Researcher: The target is an ABM domain-containing protein from Actinomycetota: MGSAFVVRYQTTQESAGENEKLVEAVFAELAREQPGGLSYASFKLDDGVSFVHVGVVEGDGNPLAASAAFHEFQRGIRERAPEGPVPSGATLIGSYGFSSDHNGNERQETDR

The starting nanobody, numbered sequentially along its chain, is: EVQLVESGGGVVQPGRSLRLSCAASGFTLRDYELHWVRQAPGKGLEWIGNINPGGKINYNPSLKSLVTISRDDSTNTLYLQMNSLRAEDTAIYYCAKSGSTSPRAWEALFQMYWGKGTLVTVSS

In silico complex, binder last:
Amino acid sequence: MGSAFVVRYQTTQESAGENEKLVEAVFAELAREQPGGLSYASFKLDDGVSFVHVGVVEGDGNPLAASAAFHEFQRGIRERAPEGPVPSGATLIGSYGFSSDHNGNERQETDR
Amino acid sequence: EVQLVESGGGVVQPGRSLRLSCAASGFTLRDYELHWVRQAPGKGLEWIGNINPGGKINYNPSLKSLVTISRDDSTNTLYLQMNSLRAEDTAIYYCAKSGSTSPRAWEALFQMYWGKGTLVTVSS
């Protein structure tokens, strides 16, 4: 049984690029370490400054809590997003196909 | 007002041990997930470990044999014991608090509060 999260925030215009690079570093680390128990995606919205993170964690441990790249990203988030993140707990009610389009693994599955 | 103040840093000789403290005010420390994180000069952050509200402790596997995290609820203080220190342990050591009392409110990882850090220099 997993726990889900949704986090939305808006950076300043000048820090959006830095925020995106920090998020990319998190996903690069996850790709290297390949921890289990986490499904996670981040979106930069078309306004270029809004970001949405969604994820589901299976069990009691979230690999992001131990991630150096995530702590680097998270440590400065209040400076990059002055009004702060708007986080929400969530319940996963469905998922379907997810790679670069939806869920980080979808591009590796060639079916349907 | 939430505050975390790290202390106990300083210059120490290689091979020695050191205990760092993180004094918390504005919240009851045992109700939150707490982390120790360090940053060596010119390097990125390195997660050391955490302690959950229920008292479960998790460590970075590469540091597990060198460190011990503990918590004293009566003084509202988090501790990091470090043993057999080496030059590569030179870093600023931070404690950080999650934004939620729930262990599985993972959205709170995006709202952590950090102390200012305490510098540990391991030098002959």
């Amino acid at each position: 049984m997993g726990s889900a999260f949704v986090v939305r925030y808006q950076t300043t215009q000048e820090s959006a690029g830095e925020n995106e690079k920090l998020v990319e570093a998190v996903f690069a680390e996850l790709a290297r370490e390949q921890p289990g128990g986490l499904s996670y995606a981040s979106f930069k919205l078309d306004d270029g400054v809004s970001f949405v993170h969604v994820g589901v964690v299976e069990g009691d441990g979230n690999p992001l809590a131990a991630s150096a790249a995530f702590h680097e990203f998270q440590r400065g988030i209040r400076e990059r997003a002055p009004e702060g993140p708007v986080p929400s707990g969530a319940t996963l009610i469905g998922s379907y196909g997810f790679s670069s389009d939806h869920n980080g693994n979808e591009r590796q599955e060639t079916d349907r | 007002e939430v505050q975390l103040v790290e202390s106990g840093g300083g210059v120490v000789q290689p091979g020695r041990s050191l205990r760092l403290s993180c004094a918390a005010s504005g919240f009851t420390l045992r109700d939150y997930e707490l982390h120790w994180v360090r940053q060596a000069p010119g390097k990125g952050l390195e997660w050391i470990g955490n302690i959950n509200p229920g008292g479960k402790i998790n460590y970075n596997p590469s540091l597990k044999s060198l460190v011990t995290i503990s918590r004293d609820d009566s003084t509202n203080t988090l501790y990091l014991q470090m043993n057999s220190l080496r030059a590569e342990d030179t870093a600023i050591y931070y404690c950080a608090k999650s934004g939620s009392t729930s262990p599985r409110a993972w959205e709170a990882l995006f709202q952590m509060y950090w102390g200012k850090g305490t510098l540990v220099t391991v030098s002959s």

Modeller: All structures and effects here are computed predictions, with no binding measured.

Researcher: The first round makes Leu109Val and Phe110Trp in the binder's CDR3 loop. Leu109 rests against target Asn62, Leu64, Ala65 and Phe70, and Phe110 against target Phe5, Val7, His53, Phe70 and Phe73. What happens to binding strength?

Modeller: Predicted strength is about the same, so the starting sequence remains the working design. Both new side chains keep those partners, suggesting that these sites tolerate some change in size. The pose shifts, and binder Met112 loses touch with target Gln74.

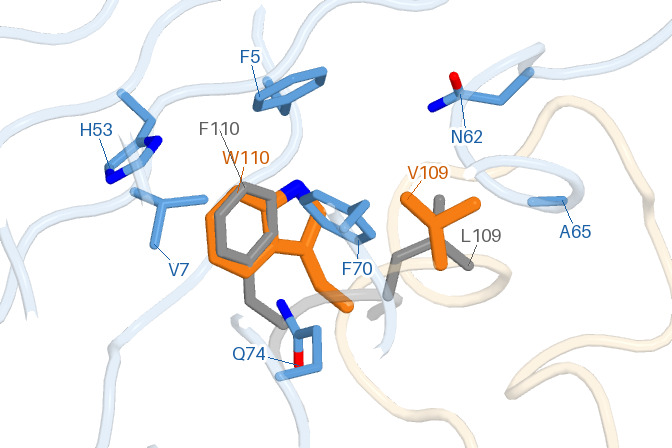
Leu109Val and Phe110Trp, with old side chains gray, new ones orange, and target residues including Phe5, Asn62 and Phe70 blue. The close-ups each come from a single predicted structure, whose polar contacts are dashed; only those that persist from model to model count as bonds in the text.

Researcher: Next, Phe110Trp comes with Gln111Lys and Met112Asp. Binder Gln111 only grazes the target, while Met112 contacts target His71 and Gln74. How would you describe the impact on binding?

Modeller: Strongly positive, by prediction, and this becomes the working design. In a shifted pose, Trp110 leaves target Phe5 but adds Tyr9, Gln74, Ile77 and Pro85. Lys111 hydrogen-bonds to target His71 and, through its own backbone, Gln74. Asp112 forms a salt bridge with target Arg78. Fuller packing and charge pairing may both help, though their contributions cannot be separated.

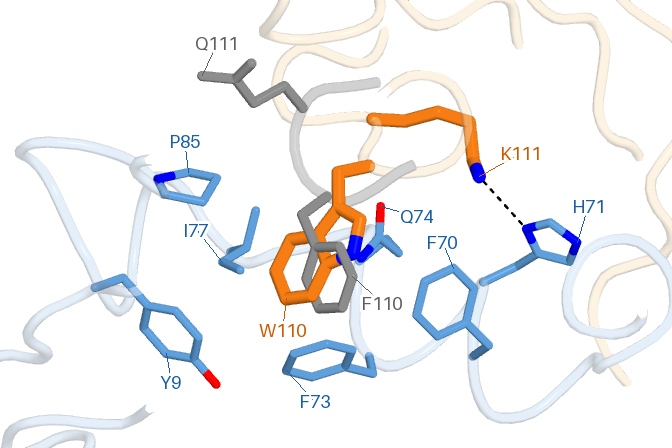
Phe110Trp and Gln111Lys beside target Tyr9, His71, Gln74 and Ile77.

Researcher: Trp106Gln and Asp112Tyr change a ring lying against target Phe5, Val7, Tyr40, Leu64 and Phe70, and the partner of target Arg78. Does complementarity improve?

Modeller: No, predicted binding is far worse, and no reliable pose emerges. New contacts cannot be assigned, but giving up both hydrophobic packing and a salt bridge is a plausible cause.

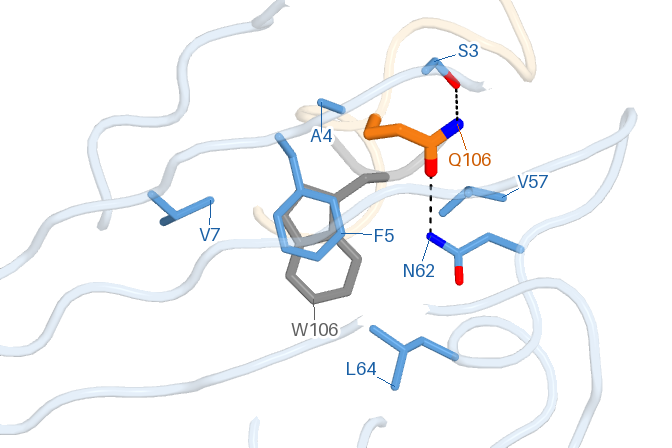
Trp106Gln near target Phe5, Val7 and Leu64.

Researcher: Lys56Arg alters a CDR2 residue with no lasting target contact, and Lys111Gln alters the partner of target His71 and Gln74. Does the pair enhance binding?

Modeller: No, modelled binding is greatly diminished. Arg56 makes no steady contact either, and Gln111 merely brushes target His71 and Gln74. The lost hydrogen bonds at binder position 111 seem the likelier cause.

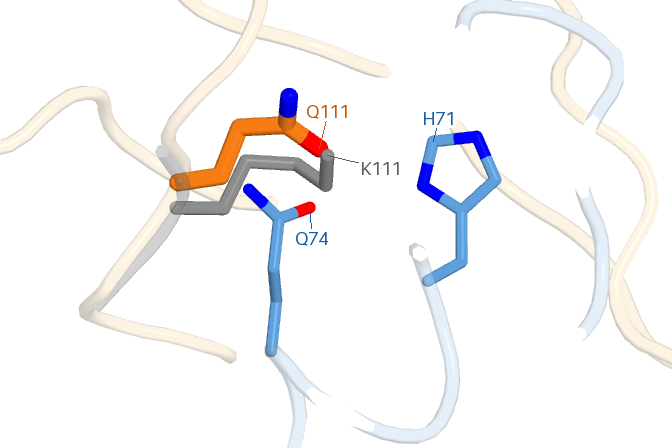
Lys111Gln with target His71 and Gln74.

Researcher: Now take Leu109Trp with Lys111Glu. Leu109 touches target Asn62, Leu64 and Ala65, and Lys111 bonds to target His71 and Gln74. Is affinity gained or lost?

Modeller: Much of the predicted affinity is lost. Trp109 moves onto target Val57, Asn62 and Pro63, while Glu111 still hydrogen-bonds to target His71 and Gln74. Binder Trp110 loses its packing with target Gln74 and Ile77, so the added bulk or reversed charge may unsettle the loop.

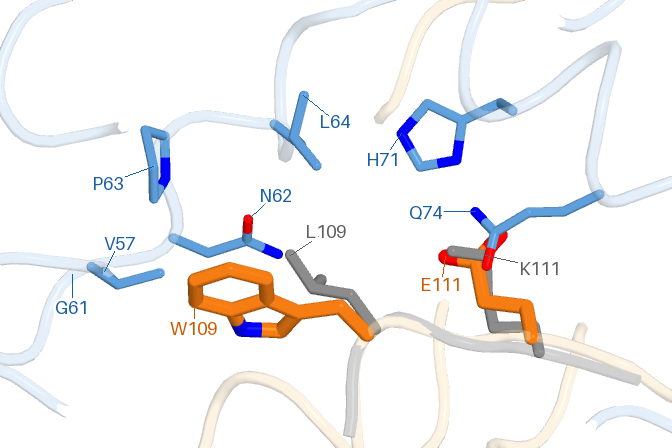
Leu109Trp and Lys111Glu among target Val57, Pro63, His71 and Gln74.

Researcher: Arg104Tyr replaces a residue hydrogen-bonded to the target backbone at Ala4 and Ala90, and Leu109Gly removes the side chain against target Asn62, Leu64 and Ala65. How do you classify this variant?

Modeller: Affinity-reducing, in the prediction. Tyr104 leans on target Ser3, and Gly109 scarcely reaches target Gln74. Glycine cannot supply leucine's packing, which may account for part of the decline.

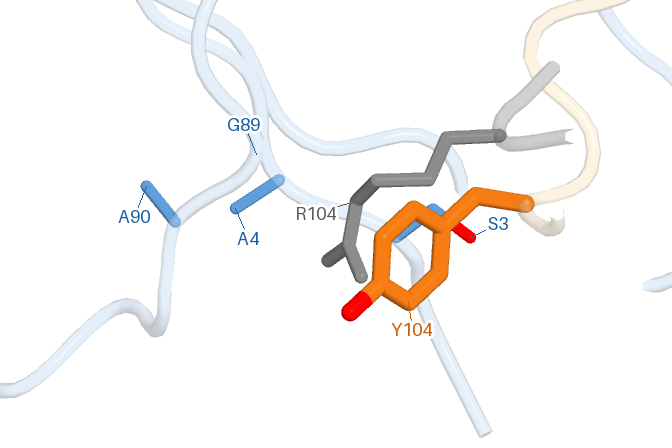
Arg104Tyr near target Ser3, Ala4 and Ala90.

Researcher: What do Gly99Leu and Arg104Asn do to binding strength? Gly99 has no consistent partner, and Arg104 has those bonds to the target backbone.

Modeller: Predicted strength increases, and both substitutions join the working design. Leu99 settles against target Pro85 and Pro87, while Asn104 only skims target Ser3 and Ala4. Nonpolar contact with the proline rings probably helps, and the arginine's hydrogen bonds appear dispensable.

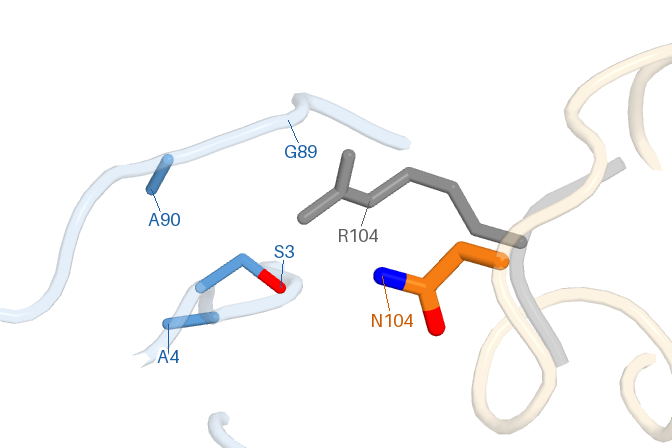
Arg104Asn near target Ser3, Ala4 and Ala90.

Researcher: Next come Ser100Lys, Glu107Asp and Asp112Thr. Ser100 and Glu107 lightly touch target Pro87 and Gly89, respectively, and Asp112 pairs with target Arg78. What is the impact on binding?

Modeller: Most likely very negative, as the prediction gives no dependable pose. Threonine lacks the charge for the salt bridge, although the other substitutions could also contribute.

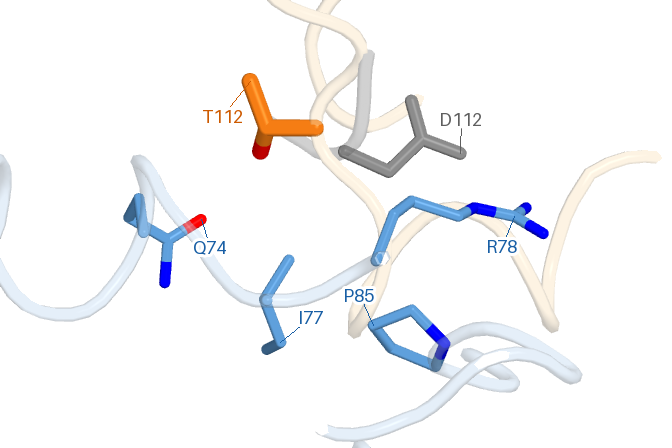
Asp112Thr, laid onto the earlier design's pose, near target Gln74 and Arg78.

Researcher: Leu109Arg and Asp112Asn change the leucine against target Asn62 and Leu64 and the aspartate against target Arg78. Is the fit better?

Modeller: No, computed binding worsens sharply, and the binder's placement is uncertain. Asparagine has aspartate's shape without its charge, and arginine brings charge to a partly nonpolar patch. Either could be costly.

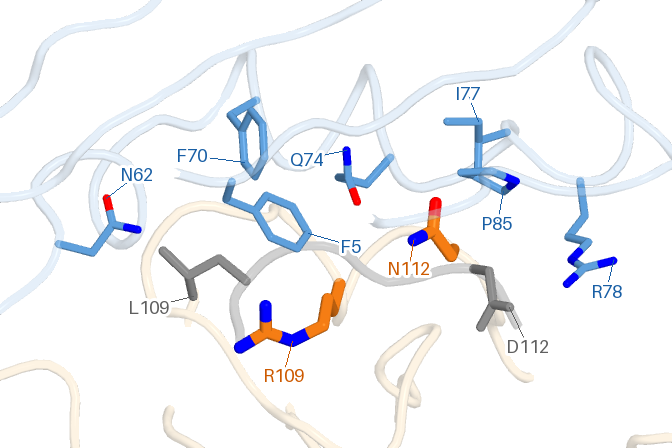
Leu109Arg and Asp112Asn, superimposed on the earlier design's pose, with target Asn62, Phe70 and Arg78.

Researcher: At those same sites, does Leu109Val with Asp112Ala enhance binding?

Modeller: No, it is predicted to be much diminished, again without a trustworthy pose. Valine is tolerated in the first round, albeit in another setting, so suspicion falls mainly on the missing carboxylate.

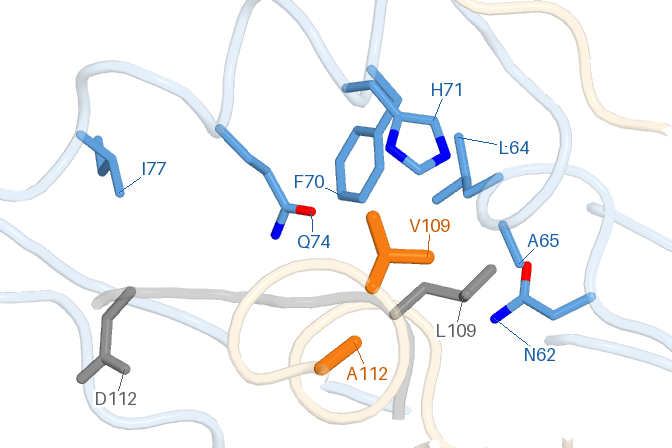
Leu109Val and Asp112Ala with target Asn62, Leu64 and Gln74.

Researcher: Consider Trp106Met, Asp112Gln and Tyr113Gln. Trp106 now contacts target Phe5, Tyr40, Val57 and Leu64, while Asp112 and Tyr113 both hold target Arg78. Does affinity rise or fall against the working design?

Modeller: Expected affinity falls steeply, with no settled pose to inspect. Replacing both the salt-bridging aspartate and the hydrogen-bonding tyrosine may release target Arg78, and the loss of the tryptophan could matter too.

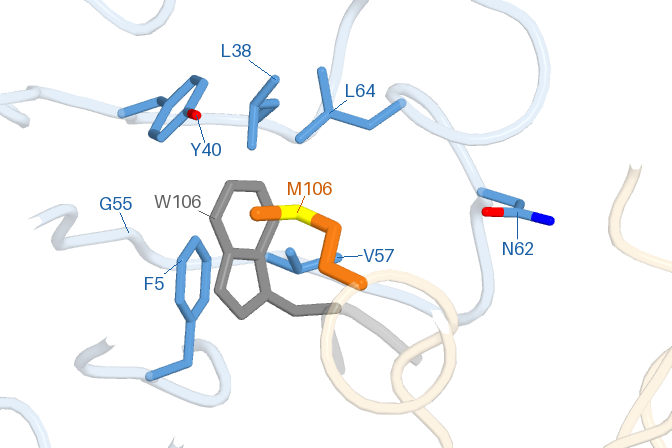
Trp106Met among target Phe5, Tyr40, Val57 and Leu64.

Researcher: How would you classify Trp106Gly with Leu109Met? The tryptophan has those same partners, and the leucine touches target Asn62 and Leu64.

Modeller: Affinity-enhancing, as modelled, and both enter the working design. The Gly106 backbone hydrogen-bonds to target Asn62, and Met109 covers target Asn62, Leu64, Ala65 and Phe70. Binder Asn104 also gains a bond to the backbone of target Ala4. Removing the large ring may let the loop settle closer while flexible methionine fills out the packing.

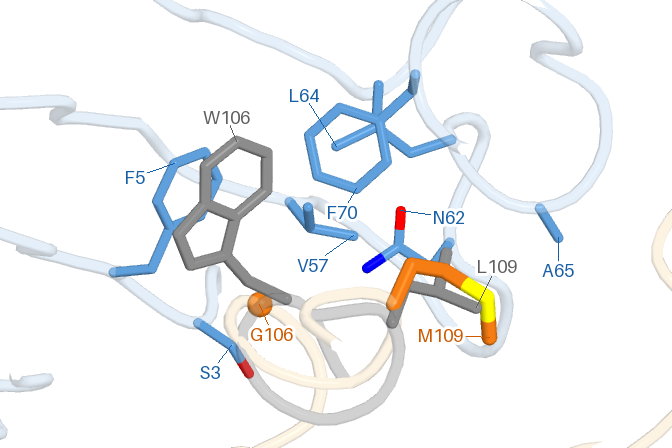
Trp106Gly and Leu109Met beside target Asn62, Leu64, Ala65 and Phe70.

Researcher: Trp110Leu and Lys111Leu follow. Trp110 sits among target Phe5, Val7, His53, Phe70, Phe73 and Gln74, and Lys111 bonds to target His71 and Gln74. How does binding strength respond?

Modeller: Predicted strength decreases greatly. Leu110 contacts only target Pro85, and Leu111 keeps target Gln74 but loses His71. Leucine is probably too small for the aromatic pocket, and its side chain cannot replace lysine's hydrogen bond.

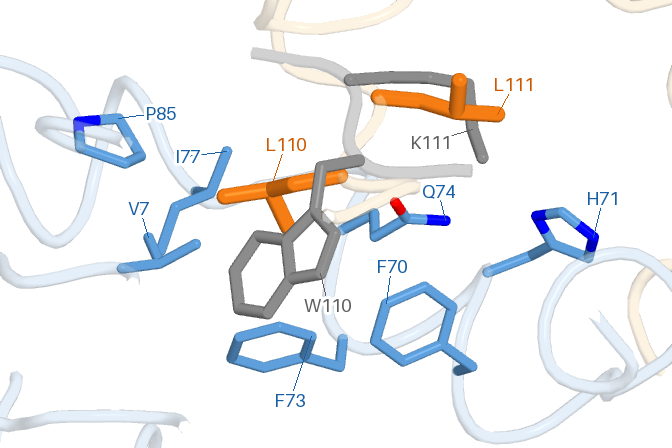
Trp110Leu and Lys111Leu with target Phe70, His71, Phe73 and Pro85.

Researcher: What is the impact of Gly106Glu and Met109Tyr? Gly106 bonds to target Asn62, and Met109 lies across target Asn62, Leu64, Ala65 and Phe70.

Modeller: Strongly negative for binding, the prediction suggests. Glu106 hardly meets target Ala4 and Phe5, and Tyr109 retains only target Asn62 and Ala65. Binder positions 105 and 106 both lose their backbone bonds to target Asn62, perhaps because the larger side chains displace the loop.

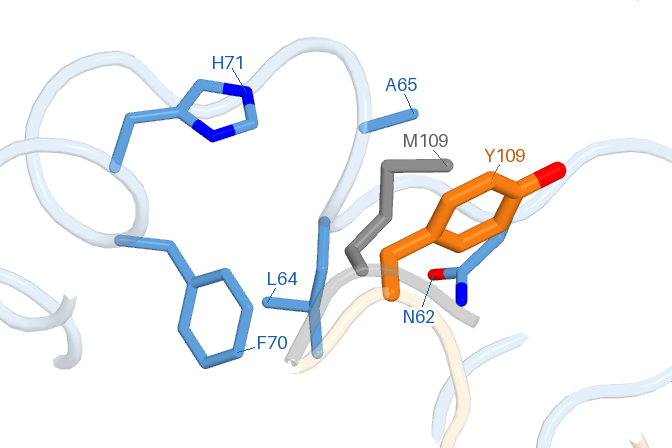
Met109Tyr beside target Asn62, Leu64, Ala65 and Phe70.

Researcher: Do Ala105Val and Lys111Arg improve complementarity? The Ala105 backbone bonds to target Asn62, and Lys111 engages target His71 and Gln74.

Modeller: No, predicted binding worsens. Val105 meets target Val57 and Asp60, but it and binder Gly106 lose their bonds to target Asn62. Arg111 preserves lysine's hydrogen bonds without its packing against target Gln74. Branched valine may disturb the backbone fit, though the arginine could share the blame.

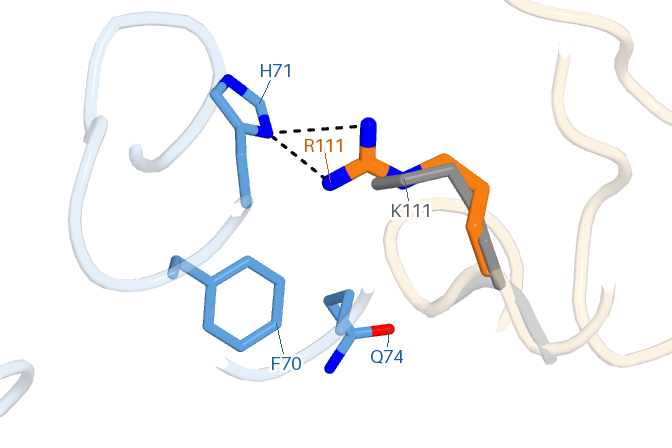
Lys111Arg with target Phe70, His71 and Gln74.

Researcher: Gly106Ile and Met109Ser replace the glycine bonded to target Asn62 and the methionine on the patch around target Leu64. Does this variant gain or lose affinity?

Modeller: It loses a great deal of predicted affinity. Ile106 touches target Phe5 and Val57, and Ser109 makes a backbone bond to target Gln74. These apparently cannot make up for methionine's packing and the lost backbone bonds to target Asn62.

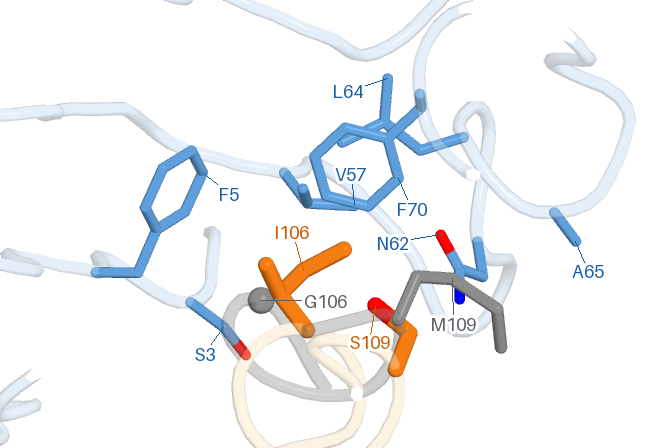
Gly106Ile and Met109Ser near target Phe5, Val57, Asn62 and Leu64.

Researcher: Which design is best overall?

Modeller: The one carrying Gly99Leu, Arg104Asn, Trp106Gly, Leu109Met, Phe110Trp, Gln111Lys and Met112Asp, which has a confident pose and is predicted to bind far better than the start: EVQLVESGGGVVQPGRSLRLSCAASGFTLRDYELHWVRQAPGKGLEWIGNINPGGKINYNPSLKSLVTISRDDSTNTLYLQMNSLRAEDTAIYYCAKSLSTSPNAGEAMWKDYWGKGTLVTVSS

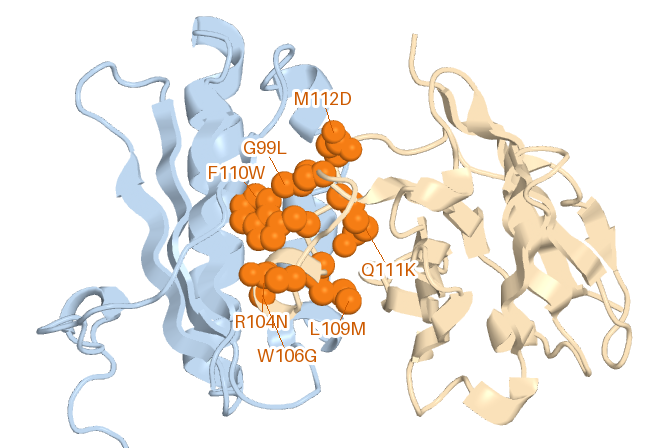
The final complex, with the target pale blue, the binder pale orange and side chains that differ from the start as orange spheres.

Researcher: What does this target want from a binder?

Modeller: The predictions favor an interface led by CDR3, although substitutions come in groups, so individual preferences are inferred. At its core, binder Trp110 fills the pocket lined by target Phe5, Val7, His53, Phe70 and Phe73. Binder Lys111 hydrogen-bonds to target His71, and the negatively charged Asp112, supported by Tyr113, holds target Arg78.

Around that core, they favor a nonpolar leucine at binder position 99 against target Pro85 and Pro87, and a flexible hydrophobic methionine at 109 against target Leu64 and Phe70. Alongside that methionine, small residues at 105 and 106 appear to let the binder backbone reach target Asn62. The binder's framework residues Gln39, Leu45, Trp47, Tyr94 and Trp114 add contacts around target His71 and Arg75.

The predictions argue against removing the charge at binder position 112, since every variant that does so loses a reliable pose. They also disfavor replacing Lys111, shrinking Trp110 to leucine, enlarging Ala105 or Gly106 in the final loop, and placing tiny, charged or bulky aromatic residues at 109.